# Fitting a minibinder to a fungal proteasome chaperone domain

How does a helical protein cover an oily surface without stranding the charges around it? The site on our target, a 20S proteasome chaperone domain-containing protein from Sordariomyceta, offers strands rich in phenylalanine, leucine and tyrosine, with arginine and lysine close by.

Target sequence: MANSTIALSQSELDVVRPIELSFALPRSYGTRIYLRLTIRAKFILLFLTTAQDGDSVAASLGSFVFALPDHLNPGQSISTPLYIDKPSLDFSSRLAKFLARKYGKAVYVGNSISFASTGMGGTVEEELEGFKKVVDVVTHHLNHEQK

Starting binder, 94 residues: NEEKEEFIELLEETIDFFEKLKDGSEEIEVILKTLKIVKKFFKQGNSEKVEIFLEGVEEFFAYAVEENNLGIDDEEALDEPEKYLKKLEKLFNK

All structures and changes in binding here are computed, not measured. Each design is compared with its parent, the best design so far. Residues belong to the binder unless marked as the target's.

## The face formed by helices 2 and 3

Problem: In helix 2, Glu29 rests on target Tyr83, while Lys33 lies against target Leu82 and hydrogen-bonds to the backbone of target Pro81. Suppose Glu29Asp/Lys33Glu were present. Would the binder become poorer?

Solution: Yes, much poorer, by prediction. Both positions keep their packing and Glu67 gains a salt bridge to target Arg36, but the hydrogen bond disappears. That may matter, since glutamate cannot donate to a backbone carbonyl as lysine can.

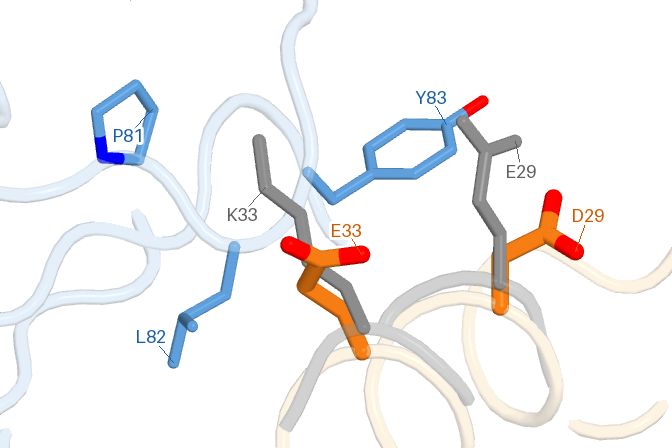
Lys33Glu and Glu29Asp beside target Pro81, Leu82 and Tyr83, with old side chains gray, new ones orange and target residues blue. These views use one predicted model apiece and draw its polar contacts as dashes; the text follows the consensus of the predictions, so the two can differ.

Problem: Val30 sits on target Phe64 and Leu82; in helix 3, Phe53 meets target Phe66 and Glu55 meets target Phe43. Does Val30Tyr/Phe53Trp/Glu55Trp make a better or a worse binder?

Solution: A far worse one is predicted, with no reliable placement on the target. These larger rings plausibly overfill the interface, though none can be blamed individually.

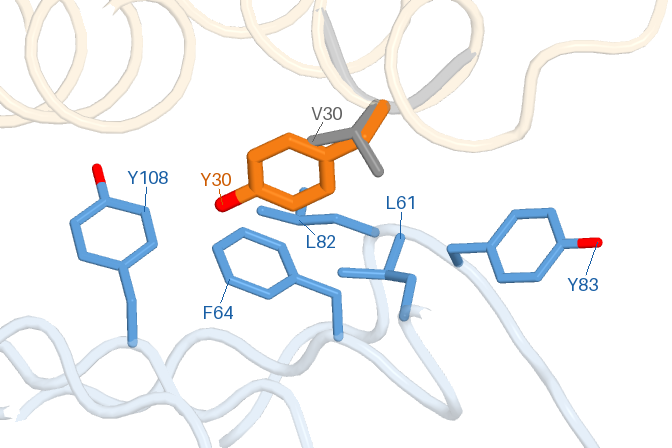
Val30Tyr, overlaid on the parent's pose, near target Leu61, Phe64, Leu82 and Tyr83.

Problem: Glu29 touches target Tyr83, Val30 touches target Phe64 and Leu82, and Glu51 in helix 3 packs and pairs with target Lys42. If Glu29Ala/Val30Met/Glu51Asp were the only difference, would binding remain the same?

Solution: No, predicted binding falls sharply. Ala29 keeps its contact, Met30 additionally reaches target Leu61 and Tyr83, and Asp51 retains the salt bridge without the packing. Crowding by methionine or aspartate's shorter reach could be responsible; extra contacts need not mean a better fit.

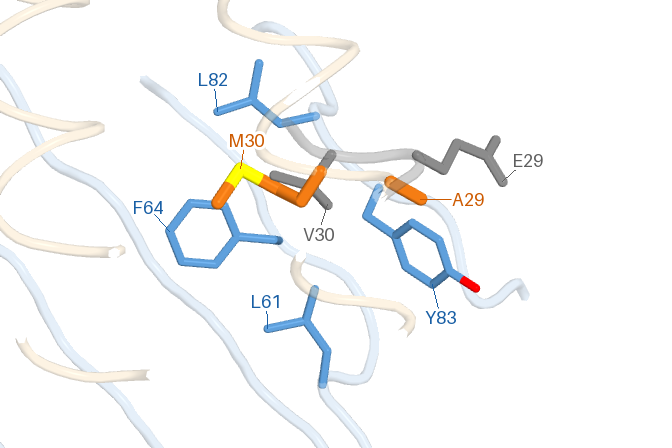
Val30Met and Glu29Ala with target Leu61, Phe64, Leu82 and Tyr83.

Problem: In helix 3, Ile52 nestles against target Lys42, Phe66 and Ala106, with a backbone hydrogen bond to target Tyr108. Phe60 covers target Phe47, Leu61 and Phe64. Does the Ile52Trp/Phe60Met variant lose affinity?

Solution: Yes, predicted affinity drops steeply, and no dependable pose emerges. Tryptophan may be too bulky for its niche, and flexible methionine may be a poor substitute for a flat ring.

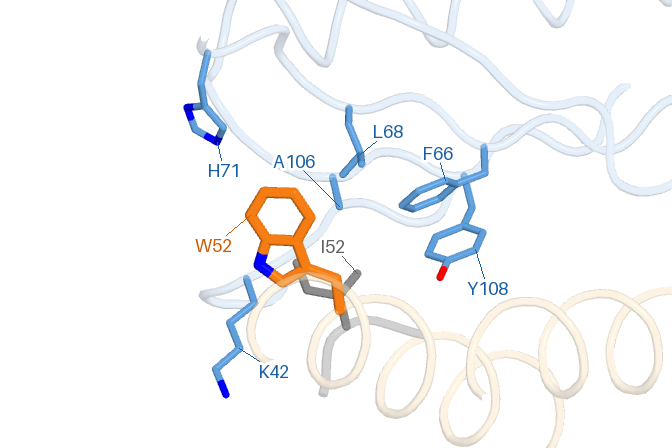
Ile52Trp among target Lys42, Phe66, Ala106 and Tyr108.

Problem: Val30 contacts target Phe64 and Leu82, and Phe53 contacts target Phe66. How does Val30Glu/Phe53Val compare with the parent?

Solution: It is predicted to underperform badly, and its position is uncertain. Burying a carboxylate among oily groups is costly, and valine offers less surface than phenylalanine; either could explain the loss.

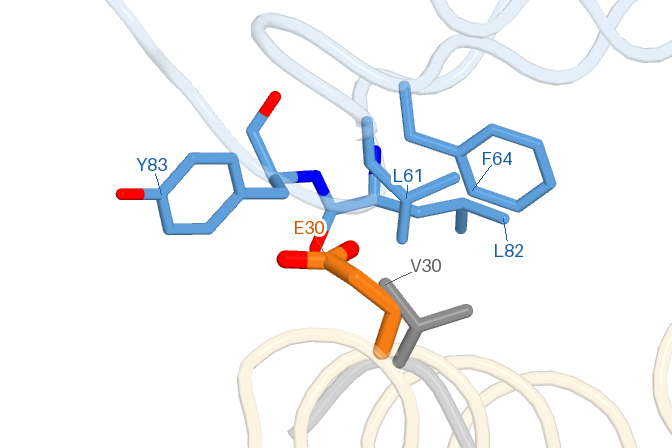
Val30Glu near target Leu61, Phe64, Leu82 and Tyr83.

## The margins of the interface

Problem: Glu26 in helix 2 leans on target Leu61 and Tyr83. In helix 3, Ser47 has no lasting target contact and Glu55 touches target Phe43. Suppose we have Glu26Lys/Ser47Tyr/Glu55Ile. Is the binder poorer?

Solution: Yes, the prediction is poorer. Lys26 keeps only target Tyr83, Tyr47 finds no steady partner, and Ile55 still meets target Phe43. These small shifts do not identify a cause.

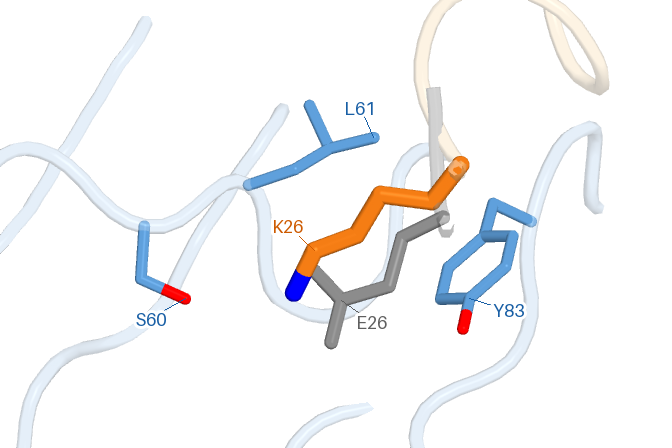
Glu26Lys beside target Ser60, Leu61 and Tyr83.

Problem: Thr34 in helix 2 grazes target Leu82, and Asn69, in the loop after helix 3, grazes target Ala59. Is Thr34Ile/Asn69Met a better or a worse binder?

Solution: A better one, by prediction, and it becomes the parent. Ile34 packs against target Leu82, while Met69 spreads over the target loop at Ala59, Ser60 and Leu61. Phe53 gains target Tyr108 and Glu67 gains target Ala59, although Glu29 loosens from target Tyr83. Replacing polar groups with nonpolar ones probably seals these oily edges, but the credit is shared.

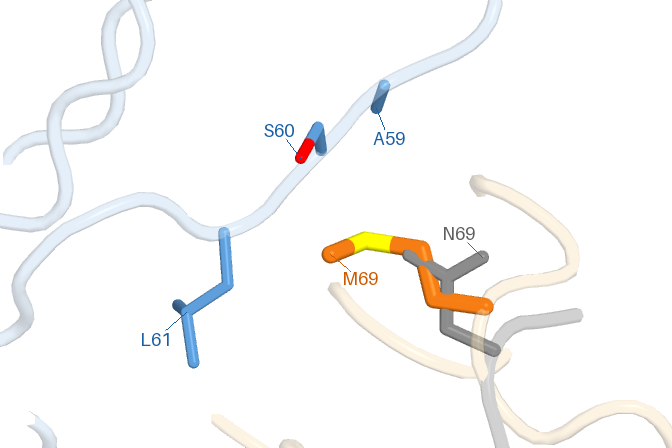
Asn69Met beside target Ala59, Ser60 and Leu61.

Problem: Glu48 in helix 3 only brushes target Lys42, and Leu91 in helix 4 has no steady target contact. With Glu48Asp/Leu91Ile as the only difference, would binding remain the same?

Solution: Yes, predicted binding is comparable, so the parent stays. Asp48 forms a salt bridge with target Lys42, and Ile91 remains uninvolved. The new pairing may merely repay the cost of displacing water.

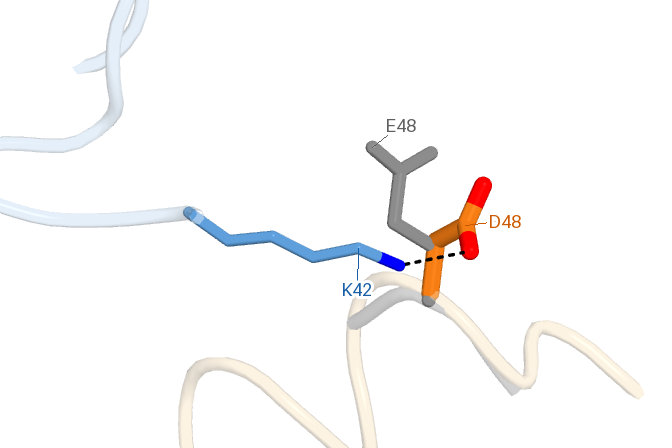
Glu48Asp beside target Lys42.

## Helix 3 and the surrounding charges

Problem: Glu55 rests on target Phe43, and Glu67, at the end of helix 3, on target Ala59. Does the Glu55Ala/Glu67Lys variant lose affinity?

Solution: No, predicted affinity is preserved. Both contacts survive, although Lys67 approaches the like charge of target Arg36 and Ile52 slips off target Lys42. Neither carboxylate seems essential in this parent.

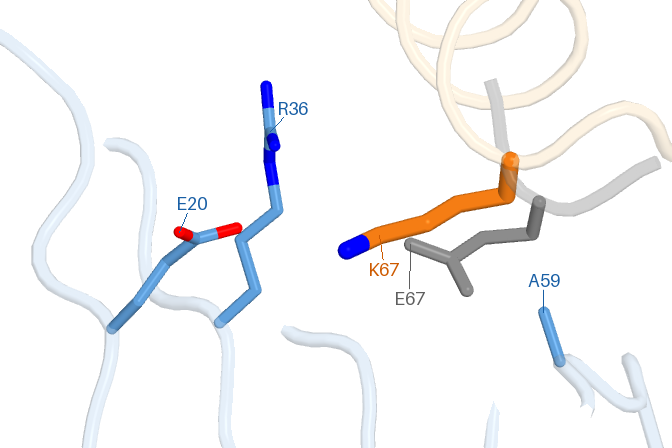
Glu67Lys near target Glu20, Arg36 and Ala59.

Problem: Glu55 touches target Phe43, while Phe60 spans target Phe47, Leu61 and Phe64. How does Glu55Ala/Phe60Ala compare with the parent?

Solution: It is predicted to fall far behind. Ala55 keeps its contact, but Ala60 hardly reaches the target's rings. Lys33 loses its hydrogen bond and Ile52 and Glu67 lose packing, while Glu27 and Glu29 gain contacts at target Leu61 and Tyr83, respectively. Since Glu55Ala was just tolerated, the hollow left by Phe60 is the likely cause.

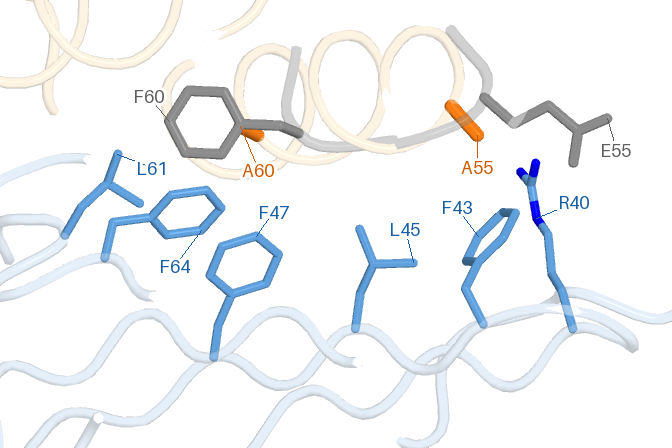
Phe60Ala and Glu55Ala with target Phe43, Phe47, Leu61 and Phe64.

Problem: Glu55 and Glu67 touch target Phe43 and Ala59, respectively; Lys90 in helix 4 has no steady partner on the target. Suppose Glu55Ala/Glu67Lys/Lys90Glu were present. Would the binder become poorer?

Solution: Yes, far poorer in the prediction, with no trustworthy pose. Only Lys90Glu separates this from the tolerated Glu55Ala/Glu67Lys design. Contacts do not explain the result, which may be peculiar to this combination.

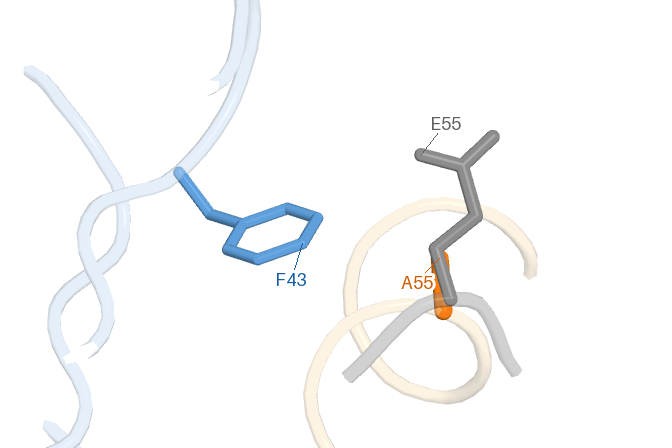
Glu55Ala beside target Phe43.

Problem: Glu9 in helix 1 has no regular target contact, Glu26 touches target Tyr83, and Glu55 touches target Phe43. Does Glu9Lys/Glu26Lys/Glu55Ala make a better or a worse binder?

Solution: Neither; predicted binding stays comparable. Lys9 stays uninvolved, Lys26 meets target Leu61 and Tyr83, Ala55 keeps target Phe43, and Ile52 leaves target Lys42. Position 26 may pack through the hydrocarbon stem that glutamate and lysine share.

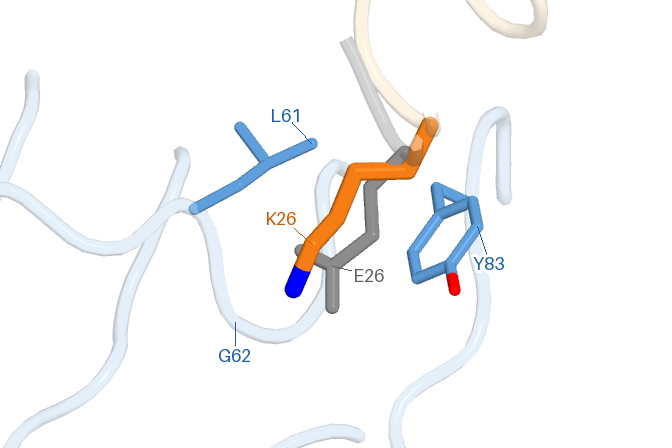
Glu26Lys near target Leu61, Gly62 and Tyr83.

Problem: Glu29 now skims target Tyr83, Glu48 brushes target Lys42, and Lys49 in helix 3 lies on target Leu68. If Glu29Lys/Glu48Asp/Lys49Met were the only difference, would binding remain the same?

Solution: No, it is predicted to increase, and this becomes the parent. Lys29 has no steady contact, Asp48 pairs with target Lys42, and Met49 covers target Phe66 and Leu68. Ile52 adds packing on target Phe43 and Tyr108, Glu55 gains a salt bridge to target Arg40, and Glu59 leaves target Phe43. Asp48 brought no evident gain earlier, so uncharged methionine on an oily patch is the likeliest contributor, though it is never tested alone.

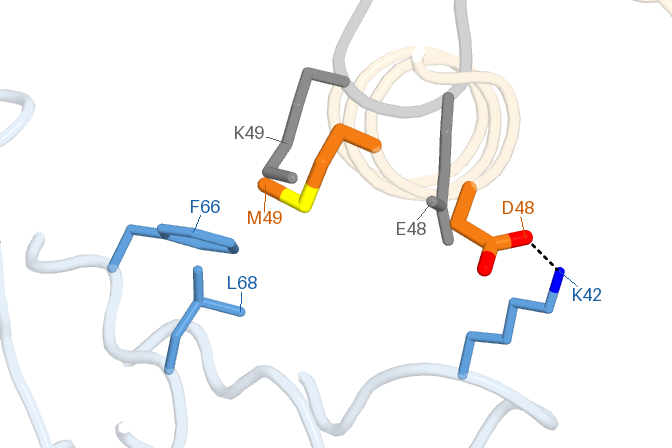
Lys49Met and Glu48Asp with target Lys42, Phe66 and Leu68.

Problem: Glu27 in helix 2 grazes target Leu61. Glu55 now packs on target Arg40 and Phe43, forming a salt bridge with the arginine. Does the Glu27Gln/Glu55Ala variant lose affinity?

Solution: Yes, a loss is predicted. Gln27 remains marginal, Ala55 keeps only target Phe43, and Glu59 loses target Leu45. Alanine probably costs more here because this parent has a salt bridge to lose, although Gln27 may contribute.

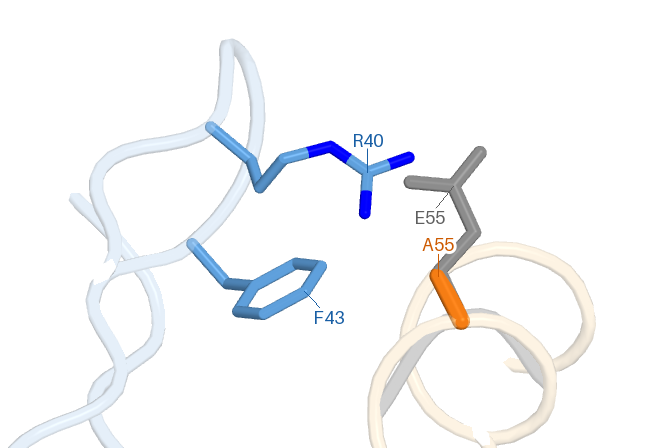
Glu55Ala beside target Arg40 and Phe43.

Problem: Glu26 touches target Tyr83. Glu59 in helix 3 lies on target Thr38 and Leu45 and pairs with target Arg40. How does Glu26Lys/Glu59Asp compare with the parent?

Solution: It is predicted to match it. Lys26 keeps its contact, and Asp59 gives up target Thr38 but holds target Leu45 and the salt bridge. Charge seems to matter more than length at position 59.

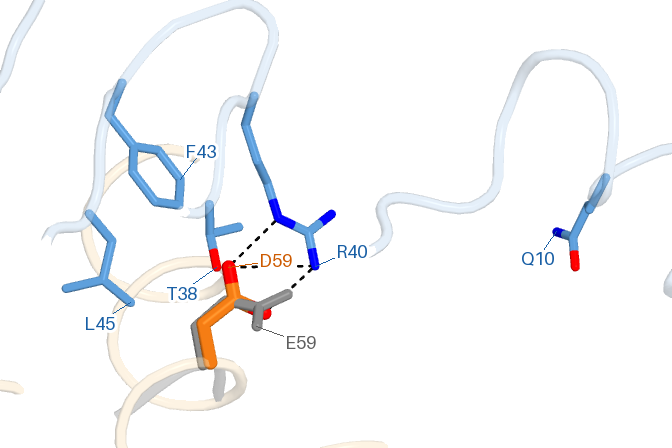
Glu59Asp near target Thr38, Arg40 and Leu45.

## Helix 2 and the outlying helix 4

Problem: Glu26 rests on target Tyr83, and Lys90 makes no steady target contact. Suppose Glu26Lys/Lys90Glu were present. Would the binder become poorer?

Solution: No, it is predicted to be about as good. Lys26 holds target Tyr83, and Glu90 remains uninvolved. The earlier setback with Lys90Glu therefore does not look like a general need for lysine there.

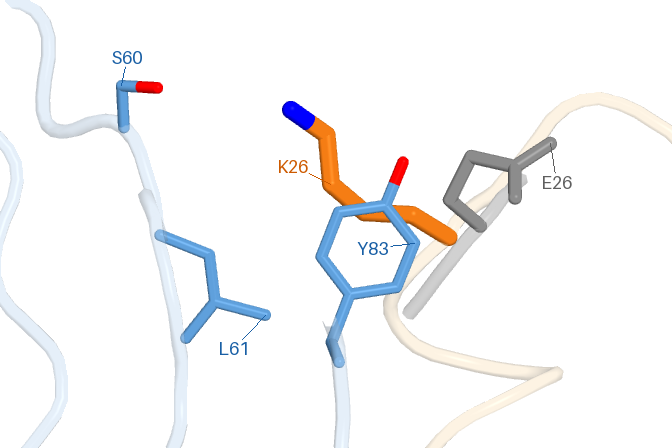
Glu26Lys with target Ser60, Leu61 and Tyr83.

Problem: Ile37 in helix 2 just reaches target Leu82, and Asp79 in helix 4 has no lasting target contact. Is Ile37Met/Asp79Lys a better or a worse binder?

Solution: Neither, by prediction. Met37 still only grazes target Leu82 and Lys79 finds no partner, so both positions are probably too peripheral to matter much.

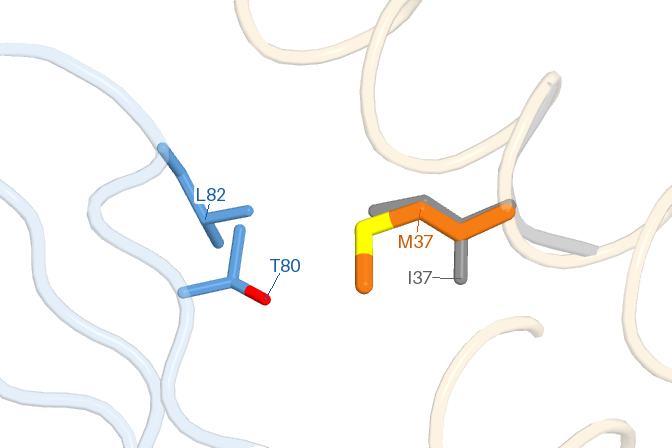
Ile37Met near target Thr80 and Leu82.

## What this target wants

The best design carries Glu29Lys/Thr34Ile/Glu48Asp/Lys49Met/Asn69Met. It is predicted to bind better than the start, with a confidently modelled interface.

Final sequence: NEEKEEFIELLEETIDFFEKLKDGSEEIKVILKILKIVKKFFKQGNSDMVEIFLEGVEEFFAYAVEENMLGIDDEEALDEPEKYLKKLEKLFNK

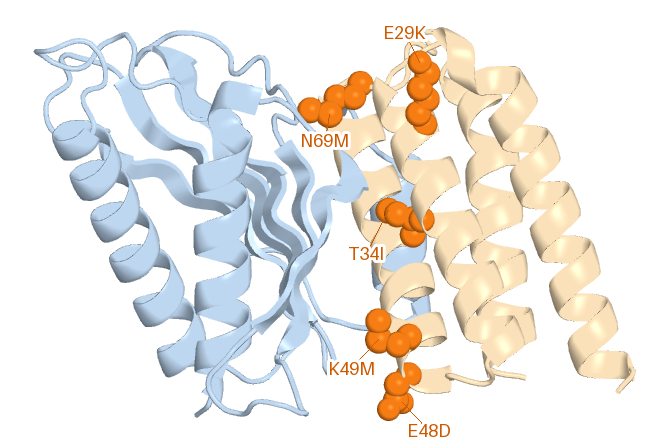
The final complex, with the target pale blue, the binder pale orange and side chains that differ from the start as orange spheres.

The predictions favor a closely fitted hydrophobic center: compact Val30 on target Phe64, branched Ile52 and aromatic Phe53 on target Phe66 and Tyr108, and the ring of Phe60 over target Phe47, Leu61 and Phe64. Around it, they favor nonpolar side chains at 34, 49 and 69, reaching target Leu82, Leu68 and the Ala59 loop, and a hydrogen-bond donor at 33 for the backbone of target Pro81.

The favored design also meets the target's positive charges with acids: Asp48 and Glu51 at Lys42, Glu55 and Glu59 at Arg40, and Glu66 at Arg36. Position 26 can take either charge, and 59 either acid. The predictions argue against enlarging, hollowing out or charging the center, and against removing an established salt bridge. Because every design combines changes, these preferences at single positions remain inferences.